# Nanobody edits against a Thermoflavimicrobium cupredoxin-like protein

The target was a cupredoxin-like domain-containing protein from Thermoflavimicrobium.

Target sequence: MKKWVISLVTMLSLFAFSTSTYADSHHLEMKPGVLELTTGIIAVNQGETLHLIVDYVKGPDFTWKIKGDTGFVVTGKNADANVYLGVPPGNYHLQFSCQSGKCTASGEMSK

Starting nanobody, numbered sequentially rather than by an antibody scheme: QVQLVESGGGLVQPGGRLRLSCAASGFTFSKFSMQWYRQSPGTERELVAAINPDGSWTDYGDSVKGRFTISRDNAKTTVYLEMNSLKPEDTATYYCSALSKYNLYWGRGTQVTVSS

Predicted complex (target, then binder):
Amino acid sequence: MKKWVISLVTMLSLFAFSTSTYADSHHLEMKPGVLELTTGIIAVNQGETLHLIVDYVKGPDFTWKIKGDTGFVVTGKNADANVYLGVPPGNYHLQFSCQSGKCTASGEMSK
Amino acid sequence: QVQLVESGGGLVQPGGRLRLSCAASGFTFSKFSMQWYRQSPGTERELVAAINPDGSWTDYGDSVKGRFTISRDNAKTTVYLEMNSLKPEDTATYYCSALSKYNLYWGRGTQVTVSS
């Protein structure tokens, strides 16, 4: 049940990757053939922390990036993450990139 | 125990060059991606450059691409930022950062001032 619910949310995130919505968490799932995914926005208030989880499975050129309208950014390539980020208040999103189209990865960003 | 110590900042004229160094200790350096960030007064922190653990992949912020080069020496546990064609807009505190699966570390920063 819990794994299936996570998969459903991830599939909905892929289906809605062209939209922006405000939420407390977002999920991404990158499958072969997908070159780029971007979440909707997480609005971070004073005193709040972002939590990033990335499960990198395979691919030669998988990149994840967190970017805020504050100019804050952090990025990783071909790598897992499970980190807590102290960031300035602002609007943040997670991007996955894979120019080869041969990557498999999943992730979640939440506050 | 964990330390990231930046050095090499200073005052330089527009068009000048600087090389920043970040000496790392207290963790397995070769397992971490290394990054340079900067923050100007009145603005928020932004990515300048990133390099993966074995040095085979790099990334740069749009405003510095073609002018700055990140590199690393895993034997010396040190990451570098070579800064060429410096502009007043590059004036900032530059921070070294180390990222692995479970850990994100930050240095204290070094000041770079580009002024005529």

All structures and effects described here came from computational predictions, not measurements.

## Round 1: Q35Y

Binder Q35, in CDR1, hydrogen-bonded to the backbone of target T75. Relative to the running best, initially the starting design, Q35Y greatly weakened the predicted association. No reliable pose emerged, perhaps because a rigid ring did not fit where the flexible amide had.

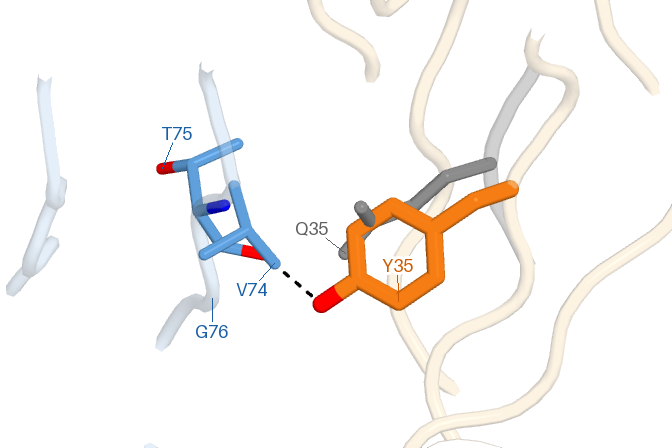
Q35Y beside target V74, T75 and G76, with the old side chain in gray, the new in orange and the target in blue. In every panel, a dashed line is a polar contact in that particular model; some don't hold up in repeat predictions, and the text doesn't count them.

## Round 2: Y102N

Binder Y102, in CDR3, lay against target N82. With Y102N, predicted binding deteriorated. The complex could not be placed with confidence; asparagine probably offered too little surface to replace the ring.

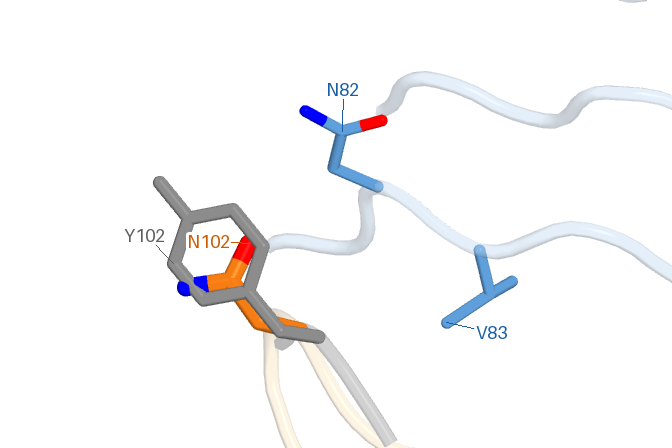
Y102N near target N82 and V83.

## Round 3: Q35E and L99I

Binder Q35 bonded to the target T75 backbone, and CDR3 residue L99 rested on target W64. Q35E with L99I yielded a binder predicted to grip far less firmly. Its pose was uncertain. Glutamate loses the amide's hydrogen-bond donor and isoleucine branches nearer the backbone, so either could have been responsible.

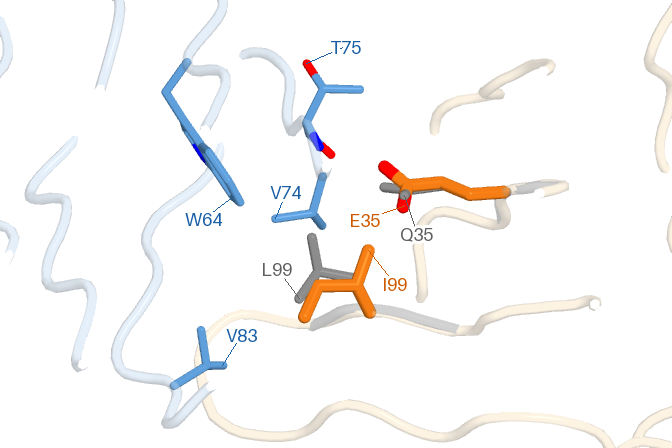
L99I and Q35E, overlaid on the earlier pose, with target W64, V74, T75 and V83.

## Round 4: W57T and K101W

Binder W57, in CDR2, leaned on target K77. Binder K101, in CDR3, touched target D80 and A81, formed a salt bridge with D80 and shared a backbone hydrogen bond with target N82. Per the model, W57T with K101W probably lowered affinity sharply. No dependable pose remained. A broad ring and a positive charge had been removed together, leaving their effects inseparable.

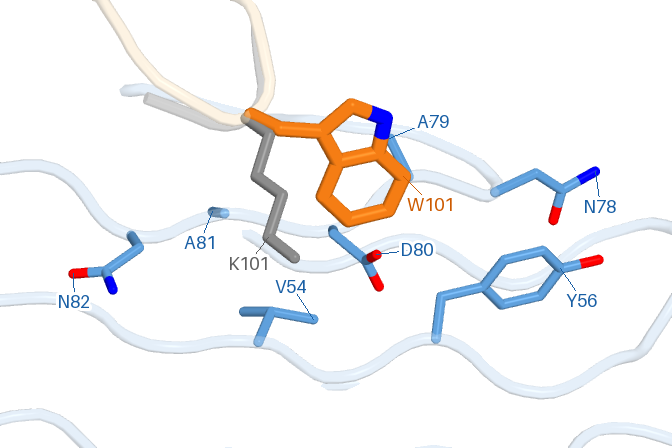
K101W, overlaid on the earlier pose, near target D80, A81 and N82.

## Round 5: S100I

Binder S100, in CDR3, only grazed target V83. S100I greatly weakened the predicted association and left the pose unresolved. So slight a contact did not explain this; a branched, nonpolar side chain may have distorted the loop.

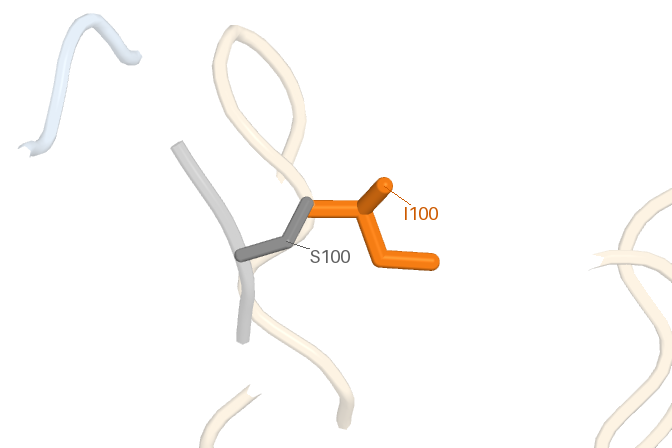
S100I, with no target residue close enough to draw.

## Round 6: L99P and Y102S

Binder L99 and Y102 sat against target W64 and N82, respectively. With L99P and Y102S, modelled binding deteriorated severely. No credible complex formed. Proline constrains the backbone and serine lacks a packing ring, and either might have unsettled CDR3.

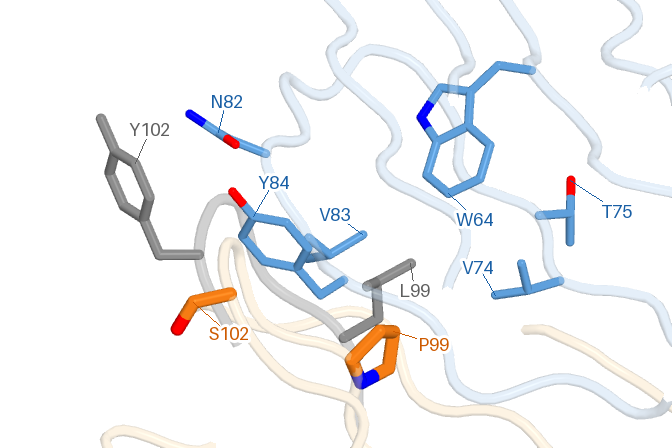
L99P and Y102S, overlaid on the earlier pose, with target W64, N82 and V83.

## Round 7: S100H and K101F

Binder S100 brushed target V83, while binder K101 engaged target D80, A81 and N82. S100H with K101F yielded a binder expected to grip much less firmly. The pose was unreliable. Losing the charge opposite D80 was one plausible cause, and crowding the loop with rings was another.

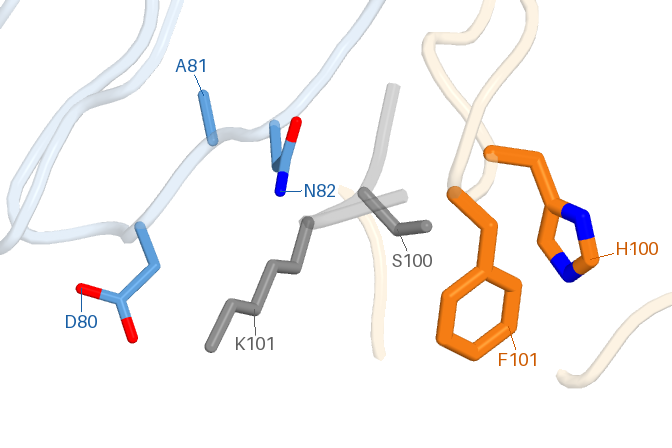
K101F and S100H, overlaid on the earlier pose, beside target D80, A81 and N82.

## Round 8: Y102K

The ring of binder Y102 covered target N82. Per the model, Y102K probably lowered affinity substantially. No pose could be trusted, suggesting that a long, charged chain was no substitute for a flat aromatic face.

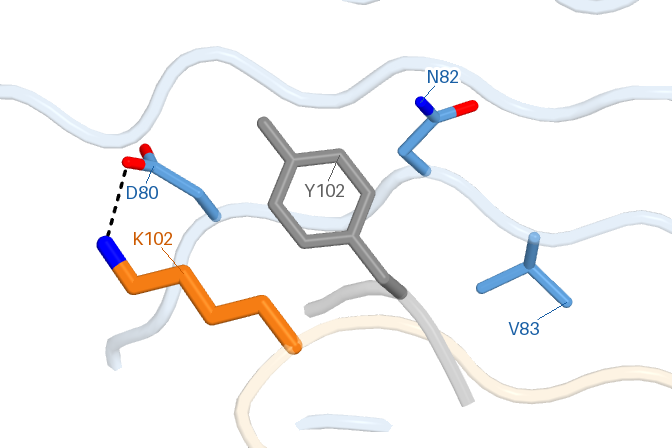
Y102K near target D80, N82 and V83.

## Round 9: S56D and L104F

Binder S56, in CDR2, had no lasting target contact, and L104, in CDR3, just reached target L85. Relative to the running best, S56D with L104F greatly strengthened the predicted association, and both edits were carried forward.

Binder F104 packed against target V74 and L85, whereas binder D56 still made no steady contact. Elsewhere, binder Q35 lost its bond to target T75, and binder Y37 lost its packing on target V74. The larger nonpolar ring plausibly covered the hydrophobic patch better, although neither edit was tested alone.

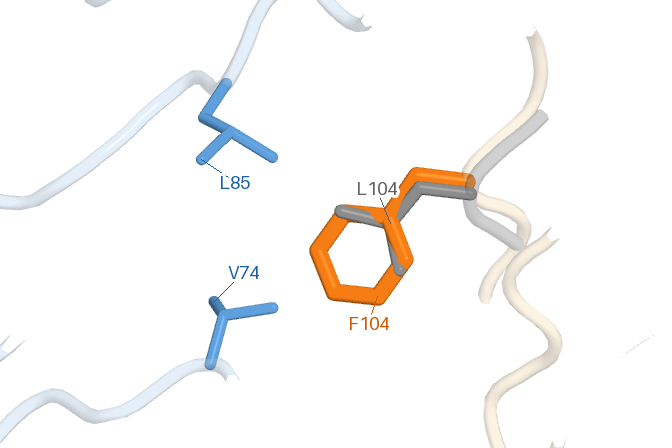
L104F beside target V74 and L85.

## Round 10: N52Q and W57I

In CDR2, binder N52 skimmed target K77, and binder W57 now spread across target T63, G76 and K77. With N52Q and W57I, predicted binding deteriorated steeply from the new running best. The pose became uncertain. Isoleucine may have covered too little of this surface, but the longer glutamine could also have interfered.

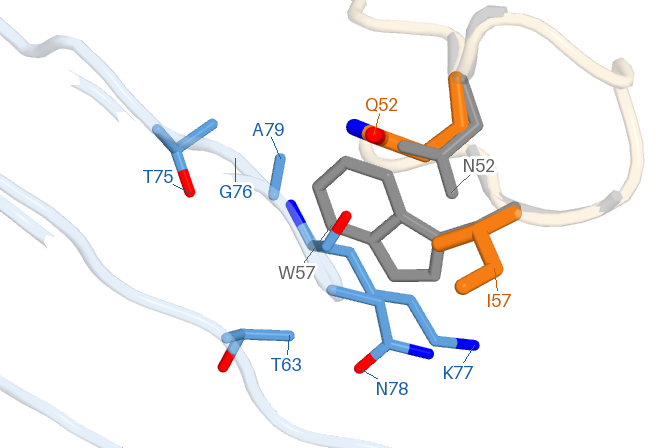
W57I and N52Q, overlaid on the earlier pose, with target T63, G76 and K77.

## Round 11: N52Y

Binder N52 made only marginal contact with target K77. N52Y yielded a binder predicted to grip far less firmly, with no convincing pose. The contacts offered little explanation, though added bulk may have disturbed CDR2.

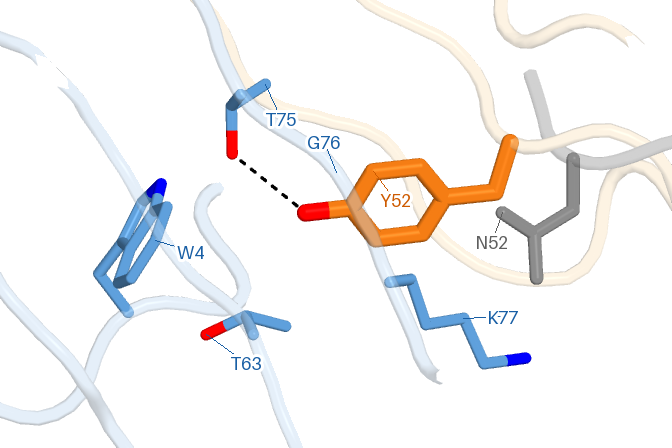
N52Y near target T75, G76 and K77.

## Round 12: Y102E

Binder Y102 still rested on target N82. Per the model, Y102E probably lowered affinity considerably. The glutamate hardly reached target N82 and V83, and new packing of binder L99 on V83 did not compensate. Neutral, positive and negative replacements had now all fared worse, pointing to the lost ring as the shared cause.

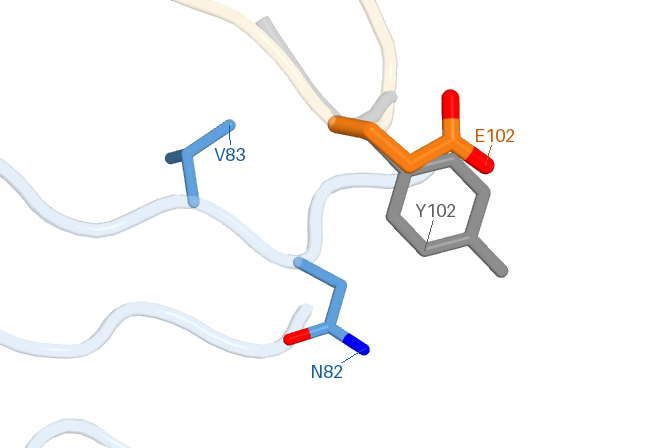
Y102E beside target N82 and V83.

## Round 13: N103Q and F104Y

In CDR3, binder N103 grazed target V83, and binder F104 contacted target V74 and L85. N103Q with F104Y greatly weakened the predicted association. Binder Q103 remained peripheral, binder Y104 kept L85 but lost V74, and binder L99 gained packing on V83. The lost hydrophobic contact may have contributed.

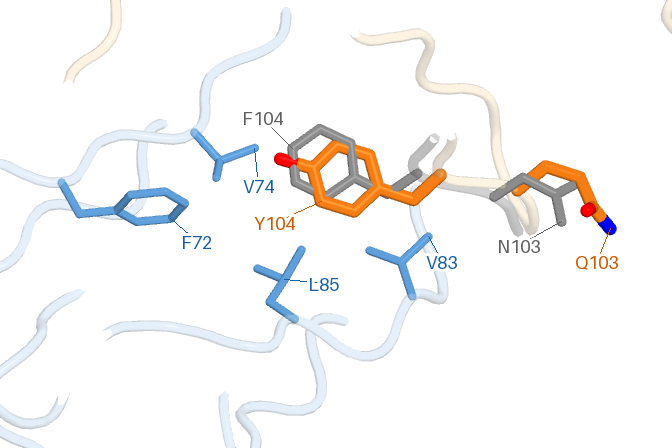
F104Y and N103Q with target F72, V74, V83 and L85.

## Round 14: F104Y

Binder F104 spanned target V74 and L85. With F104Y alone, modelled binding deteriorated. Again the tyrosine retained only L85, while binder L99 picked up target V83. A polar hydroxyl probably suited this nonpolar patch poorly. The loss was smaller than in round 13, suggesting that N103Q had carried a cost that its contacts did not explain.

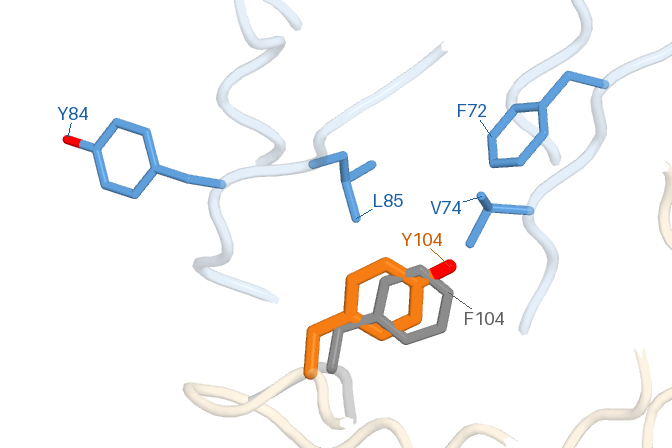
F104Y near target F72, V74 and L85.

## Round 15: L99F

Binder L99 nestled against target W64. L99F yielded a binder expected to grip much less firmly. The phenylalanine touched target A81 and V83 as well as W64, so broader contact did not mean a better fit. The ring may have wedged the surrounding interface apart.

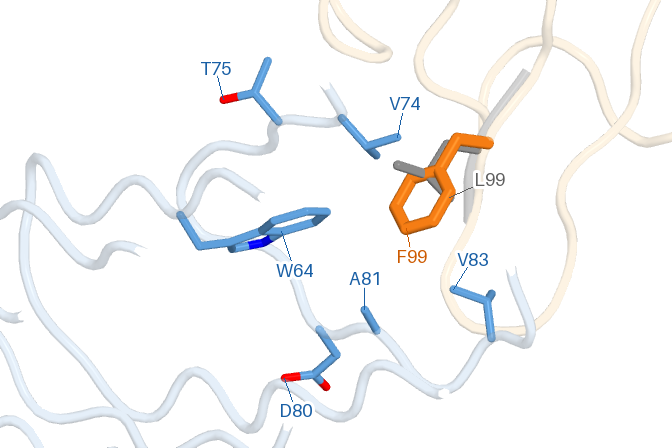
L99F among target W64, A81 and V83.

## Round 16: A50E

Binder A50, in CDR2, lightly touched target T75. Per the model, A50E probably lowered affinity sharply. No reliable pose was found, possibly because a longer, charged side chain could not be accommodated against the target strand.

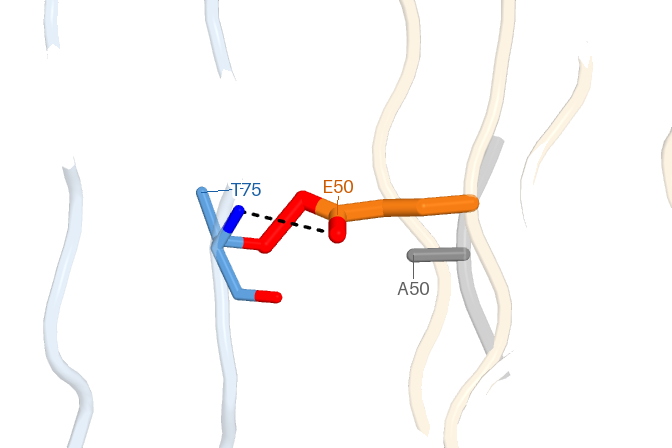
A50E beside target T75.

## Round 17: A50G and D59R

Binder A50 brushed target T75, and binder D59, also in CDR2, brushed target K65 and T75. A50G with D59R greatly weakened the predicted association and left the pose in doubt. Arginine might have repelled K65, or glycine might have loosened the binder's strand.

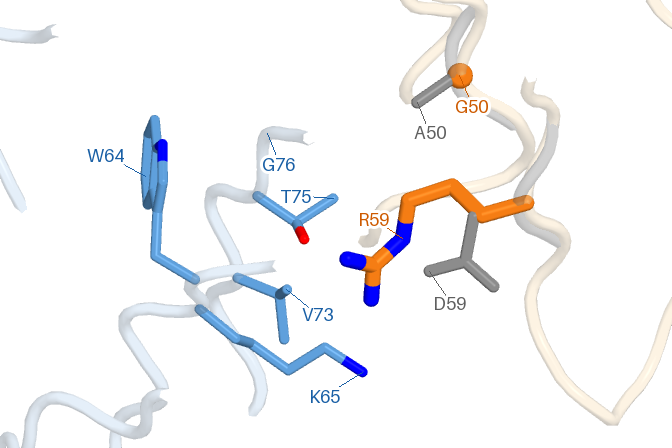
D59R and A50G, overlaid on the earlier pose, with target K65, V73 and T75.

## Round 18: S100N

Binder S100 lay at the fringe of target D80 and V83. With S100N, predicted binding improved, and the edit was kept. The asparagine's contacts were equally faint, but neighbouring binder K101 gained packing on target N82. Given the result with isoleucine, a modest polar side chain may have helped by shaping the loop.

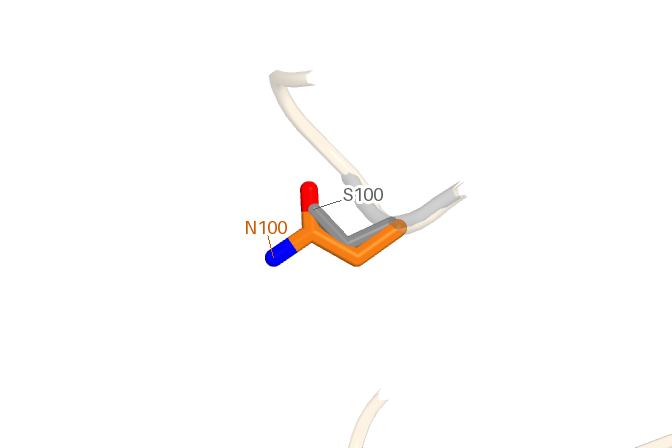
S100N, with no target residue near enough to draw.

## The final design: S56D, S100N and L104F

The best design overall came from round 18 and was predicted, with a confidently modelled interface, to bind far better than the start.

Final sequence: QVQLVESGGGLVQPGGRLRLSCAASGFTFSKFSMQWYRQSPGTERELVAAINPDGDWTDYGDSVKGRFTISRDNAKTTVYLEMNSLKPEDTATYYCSALNKYNFYWGRGTQVTVSS

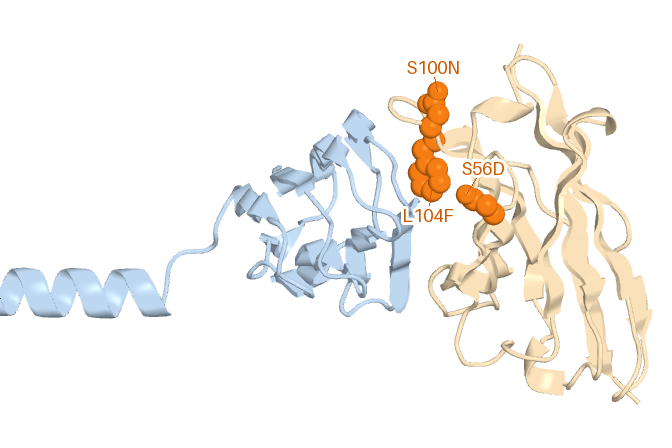
The final complex, with the target in pale blue, the binder in pale orange and the changed side chains as orange spheres.

## What this target wants from a binder

The predictions favored nonpolar coverage of the target's strands. In CDR3, this meant leucine at 99 against target W64, phenylalanine at 104 across target V74 and L85, and tyrosine at 102 over target N82. Asparagine was preferred at binder position 100, probably indirectly. Binder K101 packed on target D80, A81 and N82 and kept its backbone bond to N82, although its initial salt bridge was absent from the final model.

In CDR2, binder W57 covered target T63, G76 and K77, and binder D59 formed a salt bridge with target K65. These residues, like K101, were changed only in paired edits, so their individual importance remained uncertain. The framework contributed without being edited: binder Y37 and W106 packed on target F72, Y37 bonded to the target V73 backbone, and binder L47 and E44 met target V73 and P88, respectively.

The predictions disfavored large rings at binder positions 35, 52 and 99, glutamate at 50, isoleucine at 100, loss of the ring at 102 and a hydroxyl on the ring at 104. They favored a close fit to the hydrophobic surface over simply adding bulk or contacts.